We start with a nanobody modelled against the protein component of ribonuclease P. Its three CDR loops and part of its framework lie across a target helix, the neighbouring strands and their loops. Everything I say about structure and binding here comes from computation, with no experimental measurement behind it.

Here is the target: MSNTVPTTPNARFTKEQRLLTPTAFREVFDAPERKLHQSHLMAFVRTNTHEQPRVGMAITKRKVPTAVTRNLIKRQIREQFRVKAFSLENKDVVFIIKNSVKGLSNKELKTEINNIFKKIEKK

And here is the starting binder: QLQLVESGGGLVQAGGSMRLSCAASGSSTFDIWGWHRQAPGKQRELVAAILWDFTAYDDSVKGRFTISRDNTKNTVYLQMNSLKVEDTAVYYCARNNLERPNAWDYWGQGTQVTVSS

The predicted pose of the binder on its target:
Amino acid sequence: MSNTVPTTPNARFTKEQRLLTPTAFREVFDAPERKLHQSHLMAFVRTNTHEQPRVGMAITKRKVPTAVTRNLIKRQIREQFRVKAFSLENKDVVFIIKNSVKGLSNKELKTEINNIFKKIEKK
Amino acid sequence: QLQLVESGGGLVQAGGSMRLSCAASGSSTFDIWGWHRQAPGKQRELVAAILWDFTAYDDSVKGRFTISRDNTKNTVYLQMNSLKVEDTAVYYCARNNLERPNAWDYWGQGTQVTVSS
């Protein structure tokens, strides 16, 4: 019998467990350092005091009506965050879906998310 | 042009409830709305924020205050329950537009909330 055990080399890099709370979300909304835009997605970015990166998501039914699509977006953000956590330093990143993603391919979605993380890494 | 008009403040006894309203003419769907407060001698602080149906709260008001939005009236509300004397402040409605670089770029004139013991 196989349990779903994380395969990461260090448990402290299991980043999906460090999603922002509603209170932490409030802090990023109050004083974002950067607003990073793509065609359908954007992110608010703020330096935190927790010595590790955190990710949050404002994915609403209004912008993404189907649960299947919402879960796909969340999974892609979490996966890329986990892979890139070392390069994100102590940043809080909140993703926001600003435009309809109807008809957006998985490749295009993945690219928009990647571009946002790449912008954070450069700074 | 965006205009923000707060209403609903006044005097209330501790333990009571009050609902503030913020009517926003000229707003867009890309706005984060925030209720801030400033108590005498203190700095202004964000207590609640809303983006579409997503909400966030300061720890000091969580479970007591509820921010909501009526899209048909272009109005944002703050329902304040179980009010405490320390909630006494001028309450301000403010806008943070997703497409603009600045955070809070429009503010109402404020409405006084006084909680008596």

I number each chain sequentially, without an antibody scheme. The binder's CDR1 touches target Phe29, Phe44 and Lys98. CDR2 stretches from the helix carrying target Phe25 and Arg26 to the loop from Thr60 to Lys63, while CDR3 runs along the target strand at Lys35. We compare each mutant with the best design so far, the parent sequence.

The bottom line on aspartate in place of Trp52, in CDR2, is greatly improved predicted binding. The tryptophan lies against target Arg62, Lys63, Ile96 and Ile97. Aspartate gives up the isoleucines, but hydrogen-bonds to target Thr60 and forms salt bridges with Arg62 and Lys63. A small acid probably suits this basic loop better than a large ring does. We carry Asp52 forward.

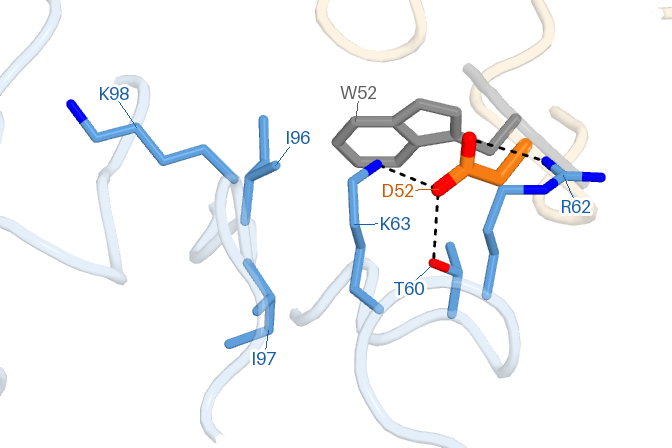
Aspartate (orange) in place of binder Trp52 (gray), with target residues in blue, including Thr60, Arg62 and Lys63. The close-ups each come from a single predicted structure, whose polar contacts are dashed; some don't hold up in repeat predictions, and the text doesn't count them.

Think of tyrosine in place of Ile32, in CDR1, as a large downgrade to predicted binding. Both residues touch target Phe29 and Phe44, and tyrosine adds a hydrogen bond to the Phe29 backbone. Binder Asp31 also gains salt bridges to the basic loop. But binder Asn96 loses its hydrogen bonds to target Phe29 and Lys35, suggesting that the larger ring disturbs CDR3. Ile32 stays.

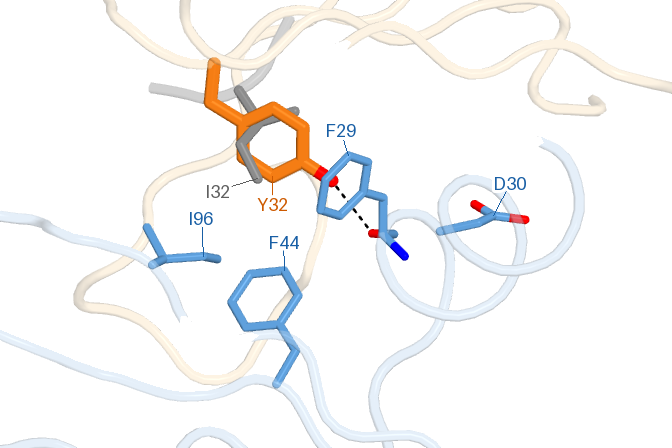
Tyrosine in place of binder Ile32, with target Phe29, Asp30, Phe44 and Ile96.

With tryptophan in place of Arg100, in CDR3, the consequence is that predicted binding worsens. Either residue hydrogen-bonds to target Lys35 through its backbone, and binder Ala56 gains contact with target Phe29. The contacts don't explain the decline, and we keep arginine.

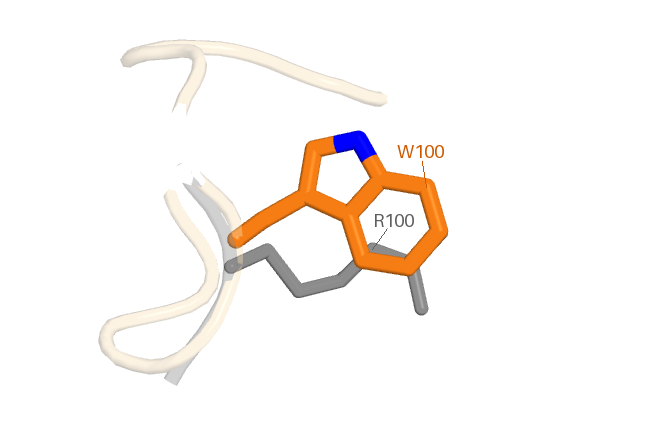
Tryptophan in place of binder Arg100, with no target residue near enough to draw.

Tyrosine in place of Leu98, also in CDR3, produces much looser modelled binding than the parent sequence. Leucine rests on target Met42, Phe44 and Ile96, with a backbone hydrogen bond to His37. Of those partners, tyrosine keeps only Phe44, and it picks up target Lys98. The ring seems a poor fit for this hydrophobic patch, so leucine remains.

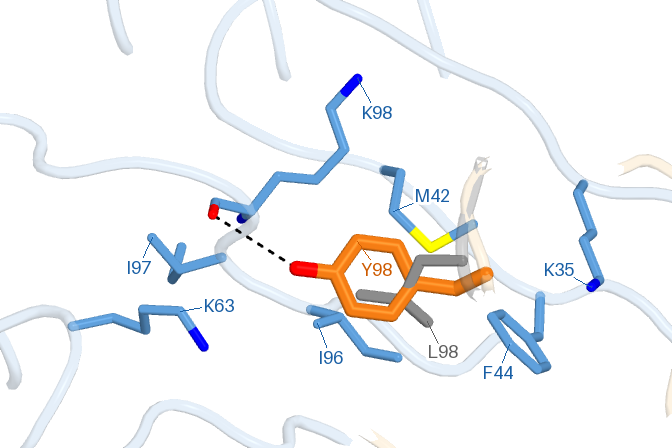
Tyrosine in place of binder Leu98, with target Met42, Phe44, Ile96 and Lys98.

The bottom line on leucine in place of Phe30, in CDR1, is improved predicted binding. Phenylalanine only grazes target Lys98 and Asn99, whereas leucine settles against Lys98, perhaps fitting its hydrocarbon stem better. Binder Asp53 also gains a hydrogen bond to the backbone of target Lys61. Leu30 joins the parent sequence.

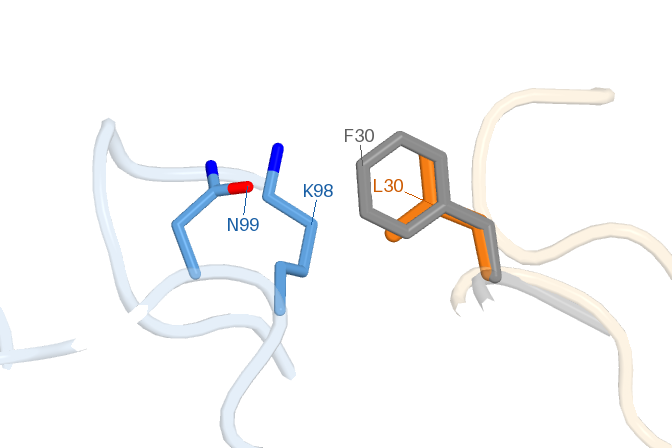
Leucine in place of binder Phe30, with target Lys98 and Asn99.

Think of tryptophan in place of Thr29, next door, as a downgrade to computed binding. Threonine touches target Arg62 and makes a backbone hydrogen bond to Lys63. Tryptophan keeps only the Arg62 contact, and binder Asp53 no longer rests on target Thr60. The bulk may unsettle the fit against this loop. We keep threonine.

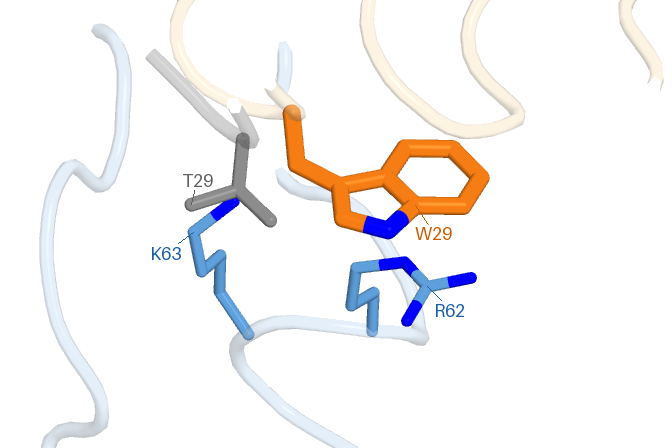
Tryptophan in place of binder Thr29, with target Arg62 and Lys63.

Now it is valine in place of Phe54, in CDR2, and predicted binding worsens sharply. The ring reaches target Phe25, Phe29 and Ala58, while the shorter valine reaches only Ala58. Binder Thr29 also lets go of the basic loop, and Asp52 loses its salt bridge to target Lys63. Aromatic packing against the helix probably steadies the wider interface. Phe54 stays.

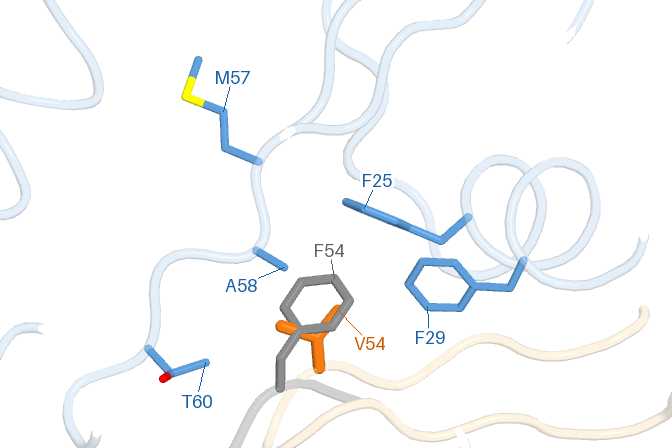
Valine in place of binder Phe54, with target Phe25, Phe29 and Ala58.

Glutamine in place of Asp52, compared with the parent sequence, produces much looser predicted binding. Glutamine still hydrogen-bonds to target Thr60, but loses the packing against Arg62 and the salt bridge with Lys63. Binder Thr29 and Asp53 lose their hydrogen bonds to that loop too. This suggests that polarity alone is insufficient and the negative charge matters, so we keep aspartate.

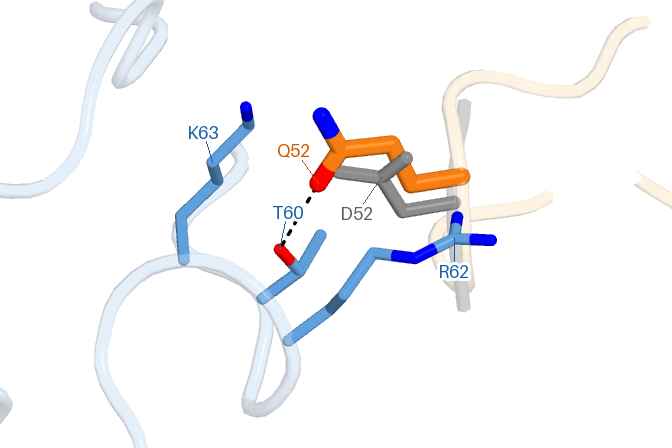
Glutamine in place of binder Asp52, with target Thr60, Arg62 and Lys63.

The bottom line on serine in place of Arg100 is that predicted binding is essentially unaffected. The hydrogen bond to target Lys35 survives, as a backbone interaction can when a side chain shrinks. Arginine's length and charge therefore look dispensable, although the tryptophan mutant warns that not every replacement is tolerated. The parent sequence keeps Arg100.

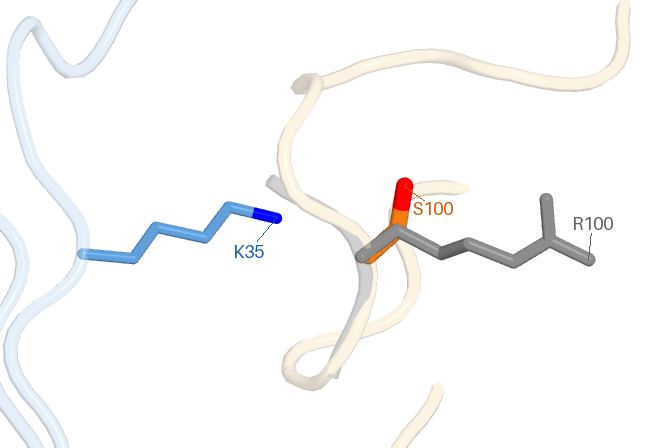
Serine in place of binder Arg100, with target Lys35.

Think of phenylalanine in place of Leu98 as a large downgrade to modelled binding. It retains leucine's contacts with target Met42, Phe44 and Ile96, adding Lys98 and a backbone hydrogen bond to His37. Elsewhere, though, binder Thr29 and Asp53 lose their hydrogen bonds to the basic loop. Accommodating a ring may shift the binder, and tyrosine's hydroxyl is unlikely to be the whole problem at this position. Leucine stays.

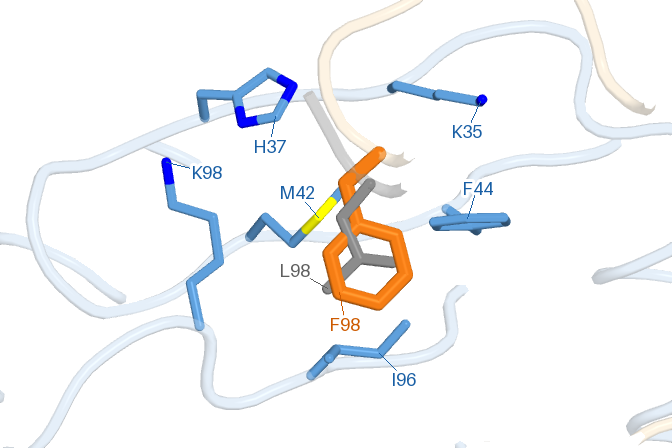
Phenylalanine in place of binder Leu98, with target His37, Met42, Phe44, Ile96 and Lys98.

With glutamine in place of Asn96, in CDR3, predicted binding holds. Both amides hydrogen-bond to target Lys35 and the backbone of target Phe29. The longer glutamine also touches target Phe44, while binder Thr29 slips off target Arg62. Similar chemistry seems to do a similar job, and we don't carry this mutation forward.

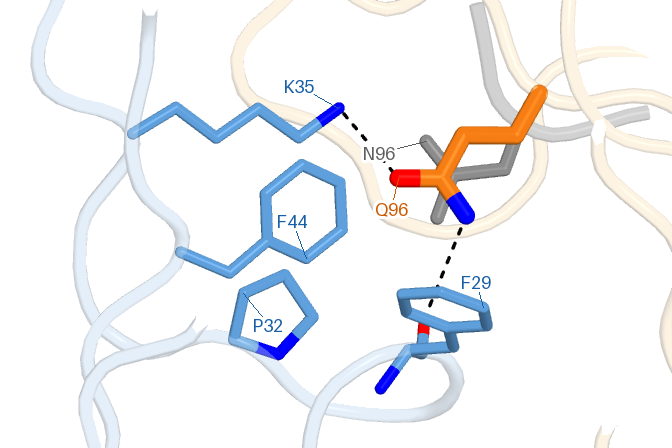
Glutamine in place of binder Asn96, with target Phe29, Pro32, Lys35 and Phe44.

Aspartate in place of Asn96 produces tighter predicted binding than the parent sequence. The amide's hydrogen bonds give way to a salt bridge with target Lys35. Nearby contacts rearrange: binder Leu46 and Trp104 gain interactions with target Phe29, while binder Asn102 loses its backbone bond to Lys35. Since aspartate is about the size of asparagine, charge pairing is the likely benefit. Asp96 enters the parent sequence.

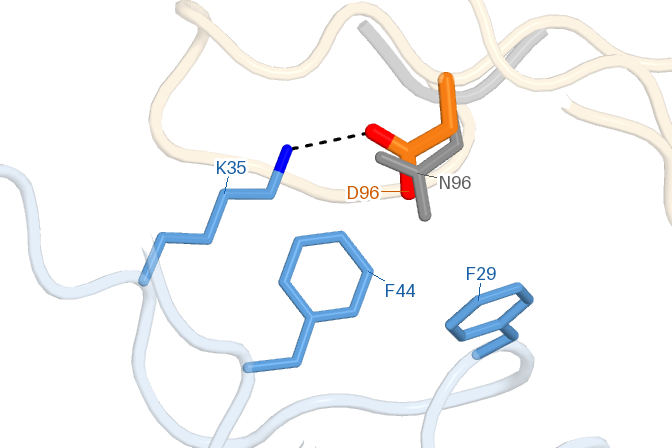
Aspartate in place of binder Asn96, with target Phe29, Lys35 and Phe44.

The bottom line on lysine in place of Ala49, in CDR2, is far poorer predicted binding. Alanine just brushes target Phe29. The lysine mutant cannot be placed reliably on the target, so we have no new contacts to read. There may be too little room for a long, charged side chain. We keep alanine.

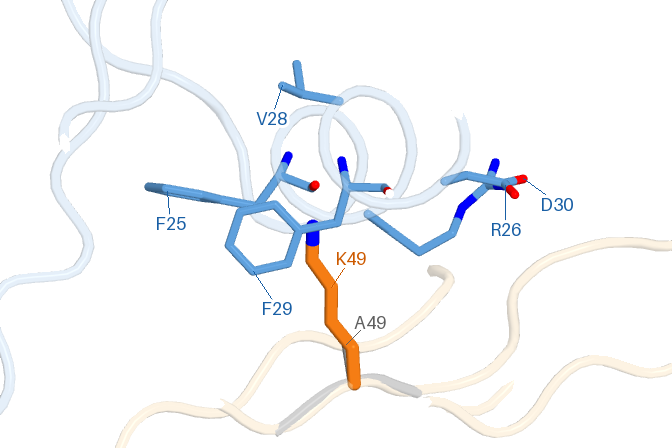
Lysine in place of binder Ala49, overlaid on the parent's pose, with target Phe25, Arg26, Phe29 and Asp30.

Think of isoleucine in place of Ala49 as a downgrade to computed binding. It makes fuller contact with target Phe29 than alanine does. However, binder Leu46 loses its own contact with that ring and its backbone hydrogen bond to target Asp30. Despite gains elsewhere, even hydrophobic bulk appears to crowd the neighbours here. Ala49 remains.

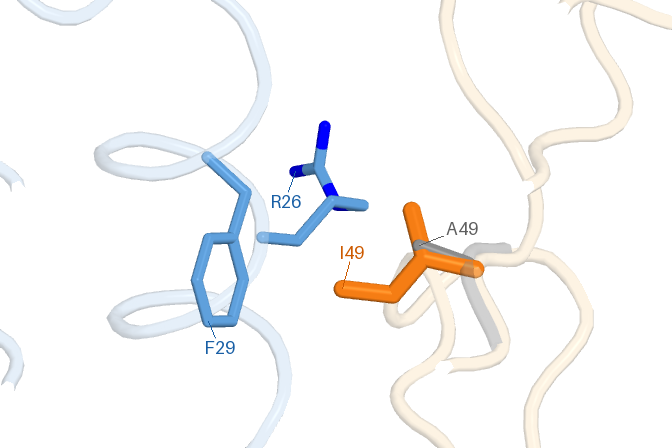
Isoleucine in place of binder Ala49, with target Arg26 and Phe29.

It is phenylalanine in place of Leu98 again, now in a parent sequence carrying Asp96, and predicted binding worsens greatly. The ring keeps target Met42 and Phe44 and engages His37, but loses Ile96. Binder Thr29 and Asp53 again lose contacts with the basic loop, which supports the idea that a ring here strains the fit elsewhere. We retain leucine.

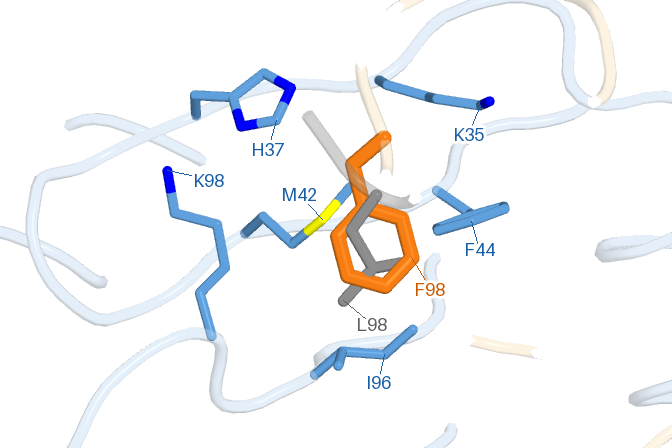
Phenylalanine in place of binder Leu98 in the Asp96 parent, with target His37, Met42, Phe44 and Ile96.

Arginine in place of Asp53, in CDR2, produces much looser predicted binding than the parent sequence. Aspartate sits against target Thr60 and Lys61 and hydrogen-bonds to the Lys61 backbone. Arginine finds no lasting partner, and binder Thr29 loses its hold on target Arg62 and Lys63. The basic loop plausibly repels another positive charge. Asp53 stays.

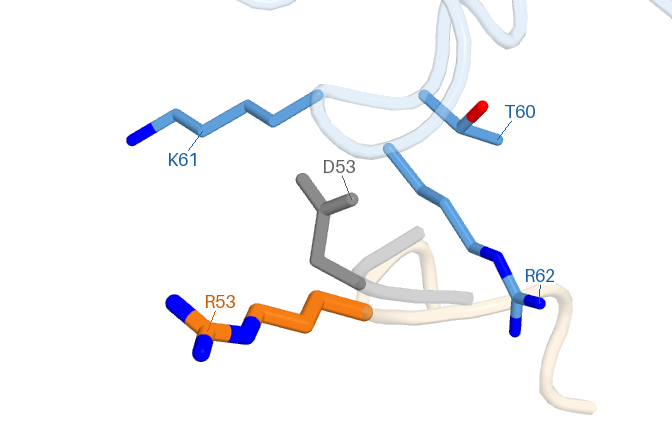
Arginine in place of binder Asp53, with target Thr60, Lys61 and Arg62.

The best design of the series thus has leucine in place of Phe30, aspartate in place of Trp52 and aspartate in place of Asn96. Its predicted binding is far better than the starting design's, and its interface is modelled with confidence.

Here is its sequence: QLQLVESGGGLVQAGGSMRLSCAASGSSTLDIWGWHRQAPGKQRELVAAILDDFTAYDDSVKGRFTISRDNTKNTVYLQMNSLKVEDTAVYYCARDNLERPNAWDYWGQGTQVTVSS

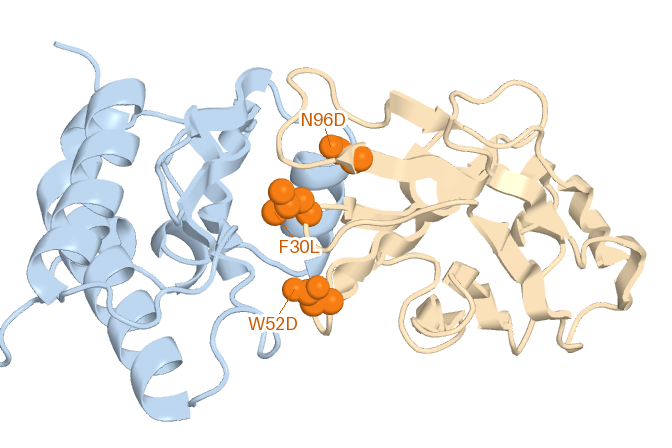
The whole final complex, with the target pale blue, the binder pale orange and the side chains that differ from the start as orange spheres.

So what does this target want from a binder? The predictions favor short acidic side chains facing its positive charges: binder Asp52 and Asp53 at the target loop from Thr60 to Lys63, and binder Asp96 at target Lys35. Binder Asp58 and Glu99 likewise pair with target Arg26 and Lys98, though no mutant tests them.

For packing, the predictions favor particular shapes. Binder position 54 suits an aromatic ring against the helix's phenylalanines. Branched aliphatic side chains do best at binder position 98 on the hydrophobic strand patch, at 32 against target Phe44, and at 30 against target Lys98. Binder position 100 works through its backbone and accepts arginine or serine.

What the predictions disfavor in the binder is an aromatic ring at 32 or 98, tryptophan at 29 or 100, added bulk at 49, a short side chain at 54, loss of the negative charge at 52, and a positive charge at 53.